# Redesigning a nanobody paratope against Csm3, substitution by substitution

The surface addressed here poses a mixed chemical problem. Acidic helix residues sit close to lysines, polar strands and loops line the rest, and only small nonpolar patches lie between them. A binder has to match charge, satisfy hydrogen-bonding groups and still find enough surface to rest against.

The target is Csm3, the bacterial CRISPR system Cms endoribonuclease, a protein that cuts RNA within a larger CRISPR complex. The binder is a nanobody whose three loops, CDR1 to CDR3, make the contacts. Every structure here is computed, not measured, and the binding changes are likewise a structure prediction model's judgment of each variant's interface. Residue numbers simply count along each chain.

Target sequence: MKLKKYLSLTGVLHCKTQLRIGGTKDGIVEPGGVDNPIIRHPVTSLPYVPGSSIKGKMRSLLELDKETGSNIRDNGKPCECGACLVCKVFGSHGMNNKEITRILVRDCPVTQESETTLRELQAEKGMNFADIKSENIINRKTGTTIKGGLRTQETIPAGTQFSLTITVKLFDNDNEEKITEFVRKGLSLLEKDYLGGSGSRGYGQVEIKNLEIKEL

Starting nanobody: QVQLVESGGGLVQAGDSLRLSCAASGRTSKFYSVGWFRQALGKEREFVAVIYPIGDSTYYTDSVKGRFTISRDNAKNTVYLQMNSLKPEDTAVYYCARGDPRGLGGVPGPDDYDYWGQGTQVTVSS

Modelled complex:
């Protein structure tokens, strides 16, 4: 099996509703601090969407899709059969059924246009590249609010756009059309579902705009 | 301090189009959401459409998707709601509302907005 070519799928990941993708800080609630931060680039503090978040969601949705023929293992873990299209495209790490992943989903930085807008918002309103909701902390014993006990939740604001890049590796025995159509199907399922947390509350509705495929 | 004035309401027949305007006055910033809500007689005020401050991203309640379009003209400090293919069930008082982008969830509620217009009546006869 020899590498034949690379394809690049590029587009814009558009947040139709606010997006909640959690940061790395866990378990510590600071008085008046941010309880649920978003994931941020460590140098710029700008939000980004991890490629792993997109890839994992696409795989999960494709495995549940009735037309895929994927076999979710009895323990609920991802398919490792090595024979289905999910295993072929997304890879398989089973000892006897290994498949090299055909795709790399890159981390998605904000677009230049969204970066400019987020920086203007920071300068004008002091928002740190995120929408913030403050809620009072409820005393579980009394049912009343705790004075001065605010809980904050960060979200990526609705309208924020991210640069989407998926690299497709094609080997000499691969069907290019079948693989690229499968990737497009995964993105289409993502648009019908949600990305990140709080999907039942309408968070994380996204749209893929201007999707293009180019040979590298 | 911001004042909102709706205009463009009226009586039309089913299938007609109508454009509502929401003009803002006072000191304003471009970083605010503008929502349209409606309240039919005897019902609670319900969300219709919102335009967000970032990217002019828009969101619509299901019953108006494909028929209504919200847009913004920042030079005129005005937000529009273009209503096409109107139905009798669209009959309501339409309110524009404006708020800080903070706390805006997937489907904005009335409590997310700081300033409200007086409302404009839209009546769609069959």
């Amino acid at each position: 099996m020899k590498l034949k070519k690379y394809l690049s799928l590029t587009g814009v990941l558009h947040c139709k509703t606010q997006l909640r993708i959690g940061g790395t800080k866990d378990g510590i609630v600071e008085p008046g601090g941010v309880d649920n931060p978003i994931i941020r680039h460590p140098v710029t503090s700008l939000p980004y969407v991890p490629g792993s978040s997109i890839k994992g969601k696409m795989r999960s949705l494709l495995e549940l899709d009735k037309e895929t023929g994927s076999n979710i293992r009895d323990n609920g873990k991802p398919c490792e059969c090595g024979a289905c299209l999910v295993c072929k495209v997304f890879g398989s790490h089973g000892m006897n059924n290994k498949e090299i992943t055909r795709i790399l989903v890159r981390d998605c930085p904000v677009t230049q246009e969204s970066e400019t807008t987020l920086r203007e918002l920071q300068a004008e309103k002091g928002m740190n590249f995120a929408d913030i909701k403050s809620e009072n902390i409820i005393n579980r014993k009394t049912g009343t609010t705790i004075k001065g006990g605010l809980r904050t939740q960060e979200t990526i604001p609705a309208g924020t756009q991210f640069s989407l890049t998926i690299t497709v590796k094609l080997f000499d025995n691969d069907n290019e059309e079948k693989i690229t159509e499968f990737v497009r199907k995964g993105l289409s399922l993502l648009e019908k579902d949600y990305l990140g947390g709080s999907g039942s509350r309408g968070y994380g509705q996204v749209e893929i705009k201007n999707l293009e495929i180019k040979e590298l | 301090q911001v004042q909102l004035v709706e205009s463009g309401g009226g009586l039309v027949q089913a299938g007609d189009s109508l454009r509502l305007s929401c003009a803002a006055s006072g000191r304003t910033s471009k970083f605010y959401s503008v929502g349209w809500f409606r309240q039919a007689l005897g019902k609670e005020r319900e969300f219709v459409a919102v335009i967000y401050p970032i990217g002019d991203s828009t969101y619509y309640t299901d019953s108006v998707k494909g028929r209504f379009t919200i847009s913004r003209d920042n030079a005129k400090n005005t937000v529009y709601l273009q209503m096409n293919s109107l139905k009798p069930e669209d009959t309501a008082v339409y309110y524009c509302a404006r708020g800080d982008p903070r706390g805006l969830g997937g489907v904005p509620g009335p409590d997310d907005y700081d300033y409200w217009g007086q409302g404009t009546q839209v009546t769609v006869s069959s």

In the starting model, CDR1 faces the target's acidic helix: K30 forms a salt bridge with E120, S29 hydrogen-bonds to E124, and F31 lies against E120, L121, E124 and K125. In CDR2, Y52 covers the target's A158, I54 meets T117, P157 and G159, S57 hydrogen-bonds to H14, and Y59 sits against T17. CDR3 contributes a salt bridge from D100 to the target's K125.

## G55A

The G55A mutant is superior by the score and becomes the best design so far. Position 55 is in CDR2, where glycine has no steady contact with the target. Alanine gains only a slight one, with the target's G159, while the binder's D100 loses its salt bridge to K125. The small added nonpolar surface may help, but the listed contacts don't fully account for the gain.

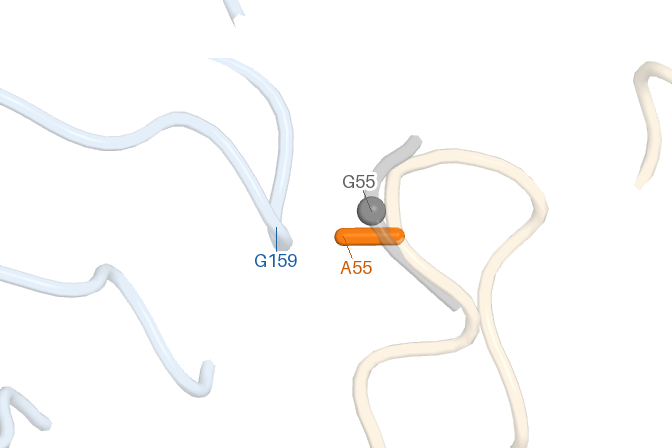
Close-up of G55A near target residue G159, with the old side chain in gray, the new one in orange and the target in blue. Only one of the repeated predictions is pictured each time, with dashes for its possible hydrogen bonds; only those that persist from model to model count as bonds in the text.

## G105N

This CDR3 substitution is inferior by the score, so the best design so far stays as it was. G105 only grazes the target's Q18; N105 rests against it more fully. More contact thus comes with a weaker predicted interface, and the contacts don't explain why.

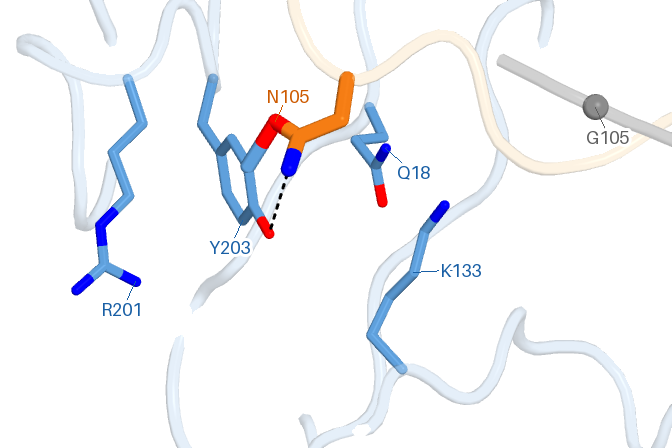
Close-up of G105N, with target residues Q18, K133, R201 and Y203.

## Y52D, G103L and V107A

Combining one CDR2 substitution with two in CDR3 gives a mutant that is far inferior by the score, and it is set aside. Before the change, Y52 lies against the target's A158, G103 lightly meets D131, and V107 lightly meets Q18 and R201. Afterward the model settles on no arrangement it trusts, so there are no new contacts to read. Trading a large aromatic side chain for a small charged one beside an alanine is a plausible liability, but the three substitutions can't be separated.

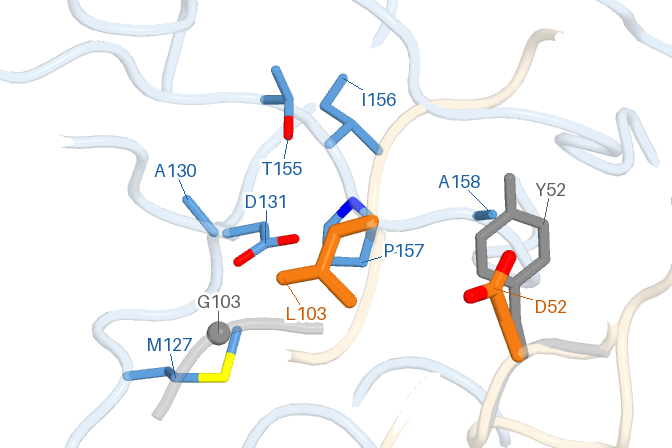
Close-up of Y52D and G103L, with target residues including D131, P157 and A158.

## Y52F, A55P and G105A

This mutant too is far inferior by the score, and the best design so far is kept. Y52F retains the aromatic ring and removes only the hydroxyl; A55P and G105A alter two positions that touch the target's G159 and Q18 only lightly. The model again offers no dependable placement. Proline's rigidity may disturb the CDR2 loop, though nothing here isolates it from the other two substitutions.

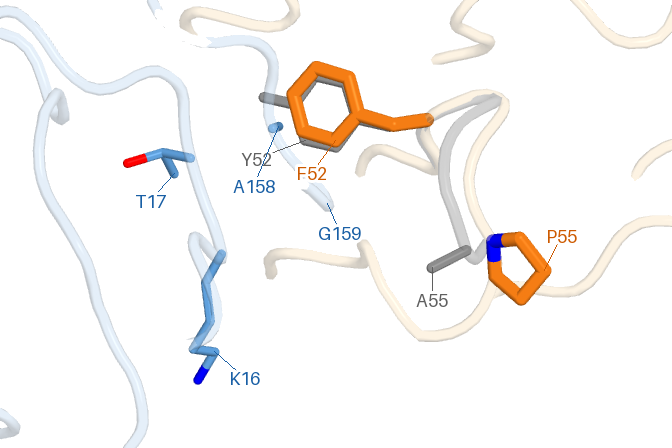
Close-up of Y52F and A55P, with target residues K16, T17, A158 and G159.

## S29Q and Y52M

Pairing a CDR1 substitution with one in CDR2 leaves the mutant far inferior by the score; it isn't carried forward. In the best design so far, S29 has a marginal contact with the target's E124, and Y52 covers A158. Methionine is nonpolar but not aromatic, so it may be a poor stand-in for tyrosine. With no trustworthy pose, and S29Q present as well, that remains a suggestion.

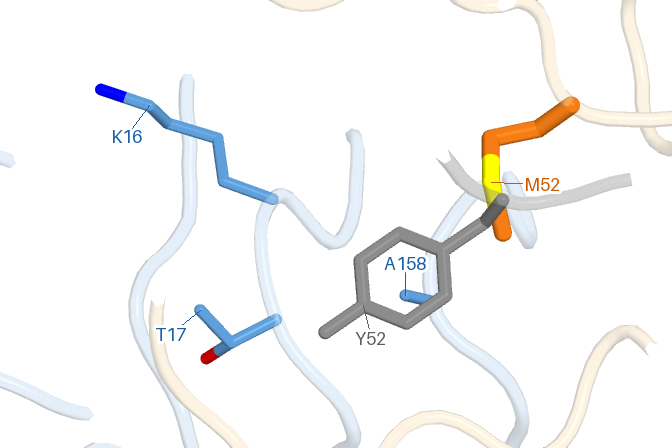
Close-up of Y52M, with target residues K16, T17 and A158.

## P108K

By the score, the P108K mutant is on a par with the best design so far, which therefore stays in place. P108, in CDR3, lightly meets the target's R201. K108 has no steady contact, perhaps because lysine and arginine are both positively charged. Elsewhere, the binder's Y59 picks up a hydrogen bond to the target's Q205, which may offset the loss.

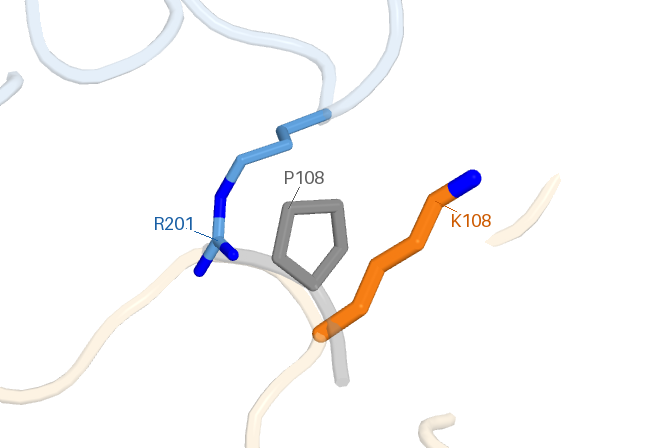
Close-up of P108K near target residue R201.

## P108Y

At the same position, tyrosine makes a mutant that is superior by the score, and it replaces the best design so far. Y108 leaves R201 and lies against the target's K16. CDR2 shifts its contacts too: A55 now meets Q161, S57 trades its hydrogen bond to H14 for one to Q161, Y59 gains one to H14, and I54 gives up P157. A broad aromatic side chain probably offers K16 more surface than proline does.

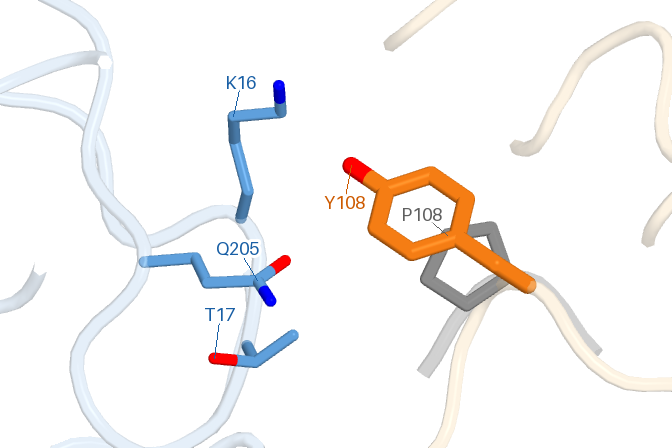
Close-up of P108Y, with target residues K16, T17 and Q205.

## F31L, A55M and S57W

Judged by the score, this triple mutant is far inferior, and the best design so far is unchanged. F31 rests on the target's E120, L121, E124 and K125. A55 lies against E113 and Q161 and makes a backbone hydrogen bond to T117, while S57 hydrogen-bonds to Q161 and to the backbone of G159. None of this can be followed into the mutant, whose pose is unreliable. Much bulkier side chains at 55 and 57 may not fit where small ones sit, but F31L could equally contribute.

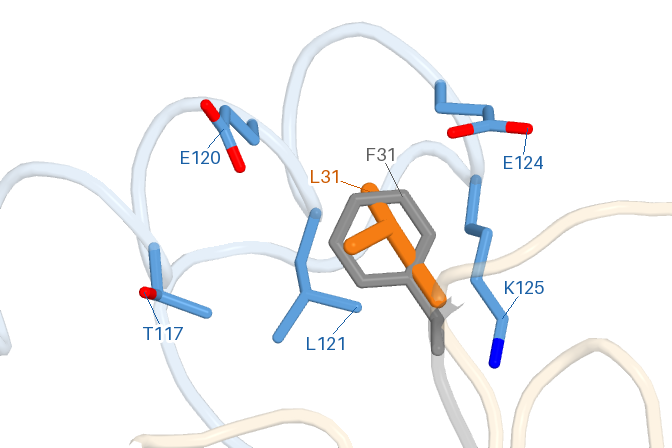
Close-up of F31L, with target residues T117, E120, L121, E124 and K125.

## F31M and S57L

The double mutant is far inferior by the score and is dropped. It alters two of the positions just described, again without a pose worth interpreting. Leucine can't make the hydrogen bonds that S57 makes to the target's Q161 and G159 backbone, and methionine lacks the aromatic ring of F31. Either loss could matter, and the pair doesn't say which does.

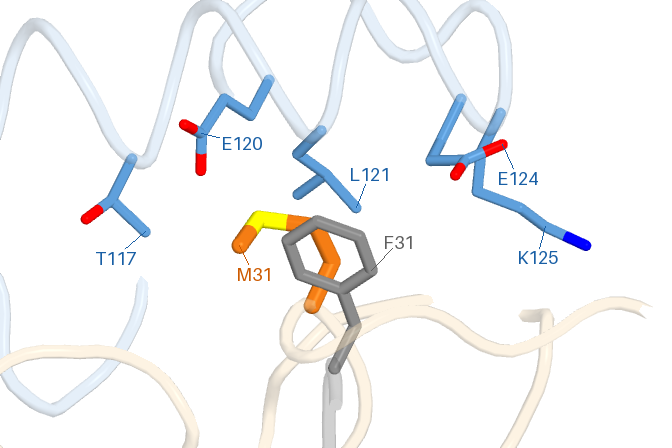
Close-up of F31M, with target residues T117, E120, L121, E124 and K125.

## L104N

Here the score shows no real difference, and the best design so far stands. L104, in CDR3, lies against the target's P157; N104 instead has slight contacts with Q18 and K133. Around it, Y52 gains contact with H14 and Y59 with E207. S57 now rests against Q161 but loses its hydrogen bond to that residue and its contact with G159, and A55 leaves Q161. The gains and losses appear to balance, which suggests that leucine's nonpolar bulk isn't essential here.

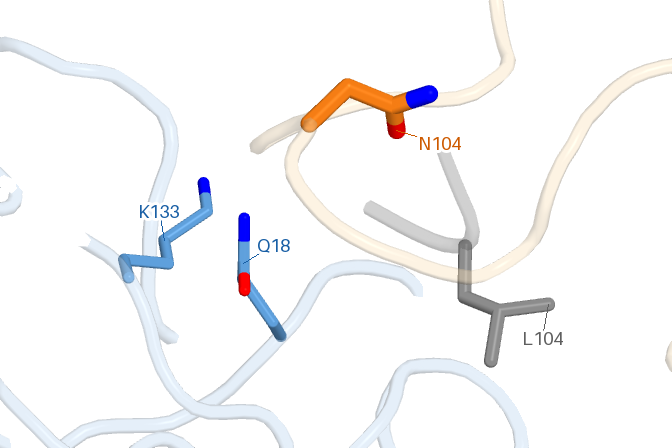
Close-up of L104N, with target residues Q18 and K133.

## Y59S and G106D

The mutant with these two substitutions is superior by the score and becomes the best design so far. In CDR2, Y59 hydrogen-bonds to the target's H14 and to the backbone of C15, and lies against H14 and K16. S59 keeps only the hydrogen bond to H14. In CDR3, neither G106 nor D106 has a steady target contact.

Nearby, Y52 reaches H14 and the backbone of T58 hydrogen-bonds to H14, while S57 swaps its hydrogen bond to Q161 for simple contact and leaves G159. The smaller serine may give CDR2 room to settle, but the credit can't be divided between the two substitutions.

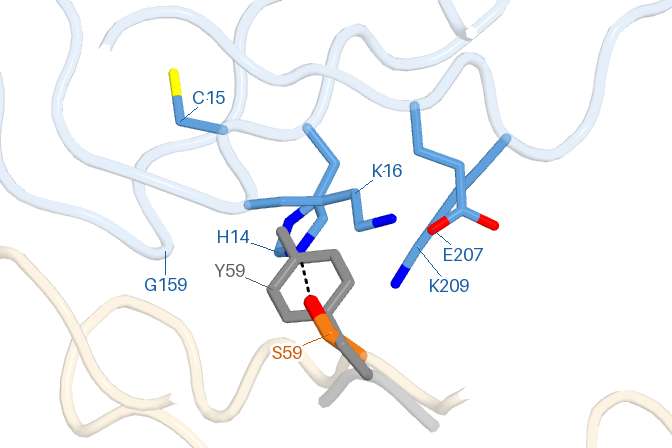
Close-up of Y59S, with target residues including H14, C15, K16 and E207.

## S33V, L104G and V107G

This triple mutant is superior by the score and is carried forward as the best design so far. S33V, in CDR1, has no steady target contact before or after. L104 gives up the target's M127 and P157, and G104 makes a backbone hydrogen bond to K133 instead. V107 loses a slight contact with K16 on becoming glycine.

Y32 now hydrogen-bonds to the target's K125 and rests against it, and P53 meets L121. In exchange, F31 leaves K125, and Y52 loses H14 and its hydrogen bond to the K16 backbone. Small glycines may let CDR3 come closer to the target, though no single substitution earns the credit.

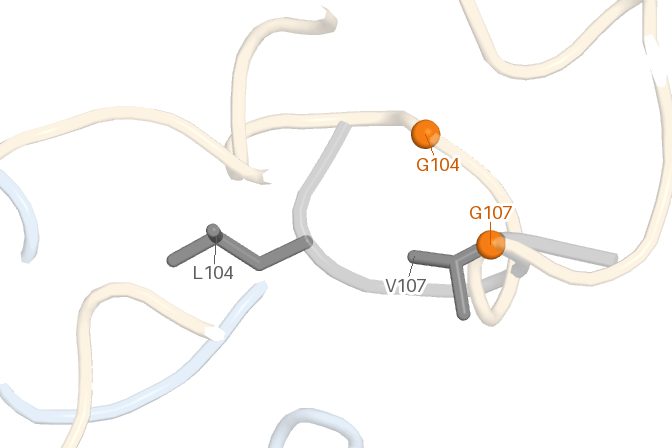
Close-up of L104G and V107G, with no target residue close enough to be drawn.

## S59D and G103H

The double mutant is inferior by the score, leaving the best design so far in place. D59 replaces serine's hydrogen bond to the target's H14 with a salt bridge to K16, but it also sits near E207, another negative charge. In CDR3, H103 loses the backbone hydrogen bond that G103 makes to D131. F31 regains K125, while T58 loses its backbone hydrogen bond to H14. Repulsion from E207 may offset the new salt bridge, but G103H clouds the reading.

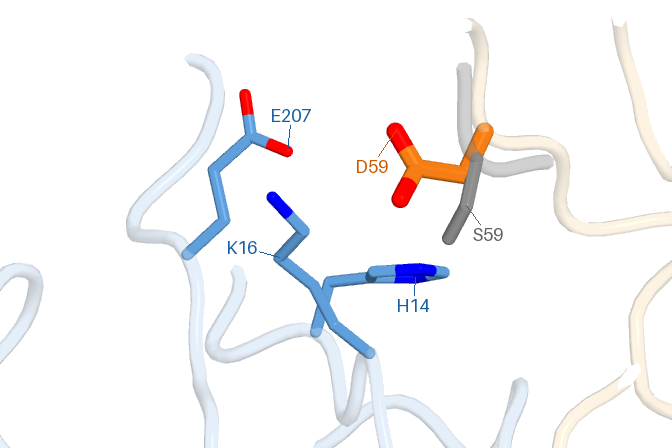
Close-up of S59D, with target residues H14, K16 and E207.

## Y52A, T58S and Y108W

With these three substitutions the mutant is far inferior by the score, and it goes no further. Y52 lies against the target's A158 and G159, the backbone of T58 hydrogen-bonds to H14 and K209, and Y108 rests on K16 while hydrogen-bonding to its backbone. The mutant has no reliable pose to compare. Alanine removes most of the surface Y52 offers, a likely but unisolated cause.

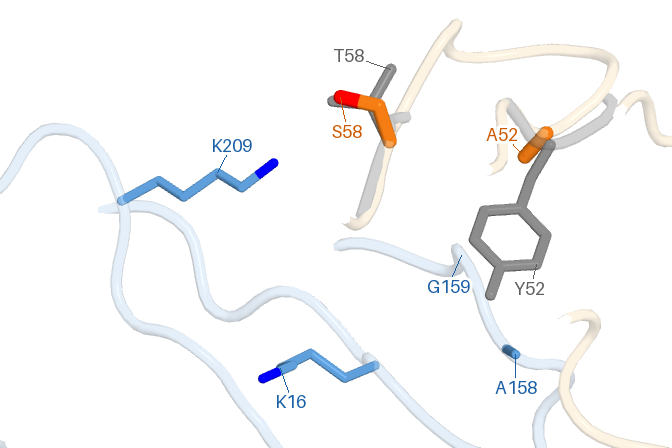
Close-up of Y52A and T58S, with target residues K16, A158, G159 and K209.

## F31Y, Y52R and Y108W

This mutant is far inferior by the score, so the best design so far holds its place. This time the contacts can be read. Y31 keeps the target's L121 and E124 but loses E120. R52 stays against A158 and hydrogen-bonds to the K16 backbone, but leaves G159. W108 keeps both of Y108's interactions with K16.

Elsewhere, G104 gains a backbone hydrogen bond to D131, S57 leaves Q161, and T58 loses its backbone hydrogen bonds to H14 and K209. Placing arginine's positive charge near K16 may be unfavorable, but these changes seem modest for so large a drop.

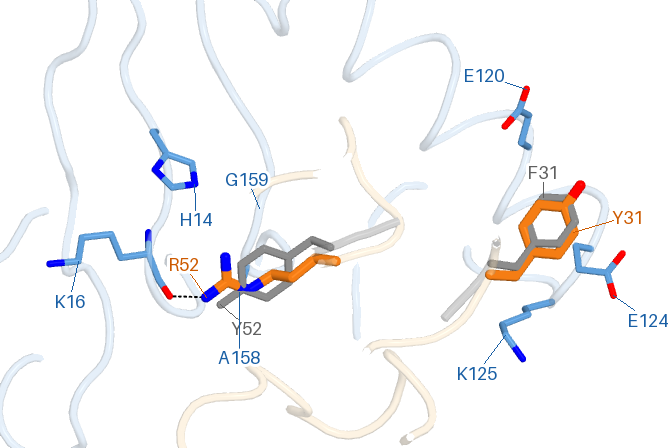
Close-up of F31Y and Y52R, with target residues including K16, E120, E124 and A158.

## Y52R, R102V and D106G

The mutant is far inferior by the score, and the best design so far is retained. R102 rests against the target's K125 and M127 and hydrogen-bonds to the K125 backbone, despite the like charge nearby. D106 lies against T17 and A158 and hydrogen-bonds to the Q18 backbone. Valine and glycine have no side-chain groups to make those hydrogen bonds, which may contribute, but Y52R changes as well and the pose is unreliable.

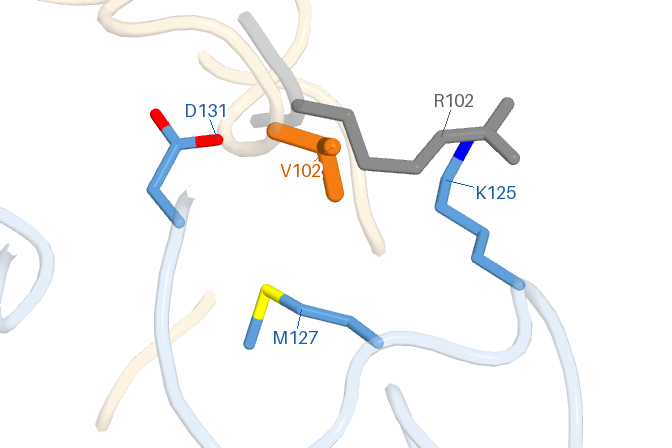
Close-up of R102V, with target residues K125, M127 and D131.

## The best design overall

The S33V, L104G and V107G mutant, which also carries G55A, P108Y, Y59S and G106D, finishes as the best design. It is far superior to the starting nanobody by the score, and its predicted interface is confident.

Final nanobody: QVQLVESGGGLVQAGDSLRLSCAASGRTSKFYVVGWFRQALGKEREFVAVIYPIADSTSYTDSVKGRFTISRDNAKNTVYLQMNSLKPEDTAVYYCARGDPRGGGDGYGPDDYDYWGQGTQVTVSS

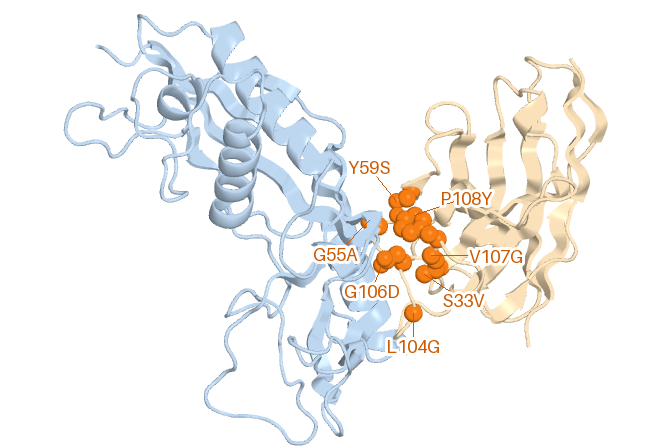
The whole final complex, with the target in pale blue, the binder in pale orange and the side chains that differ from the start as orange spheres.

## What this target wants from a binder

On the target's acidic helix, the predictions favor a positive charge and an aromatic side chain in CDR1: K30 pairs with E120, and F31 covers E120, L121 and E124. Leucine, methionine and tyrosine at 31 appear only in far inferior mutants, always with other substitutions. Around K125, the final model uses D100 for a salt bridge and Y32 and R102 for hydrogen bonds.

In CDR2, keeping Y52 against A158 and G159 is the safest course. Aspartate, phenylalanine, methionine, alanine and arginine all accompany large losses, though never alone. Alanine at 55 is favored over glycine by a direct comparison, while proline and methionine there appear only in failing combinations. Small, polar S57 suits the G159 and Q161 surface better than the evidence so far suggests for tryptophan or leucine. At 59, serine belongs to a superior pair and aspartate, near E207, to an inferior one.

In CDR3, tyrosine at 108 is the clearest lesson: it is superior to proline on its own, whereas lysine merely matches proline. Tryptophan there remains untested alone. Glycine is favored over asparagine at 105, and glycine at 104 and aspartate at 106 belong to superior combinations, so their separate value is unknown.

Overall, the predictions favor aromatic surface at 31, 52 and 108, small residues at 55, 57 and 59, and charges placed opposite their partners. They advise against adding bulk to CDR2 or negative charge near E207, and against judging a substitution by its contact alone.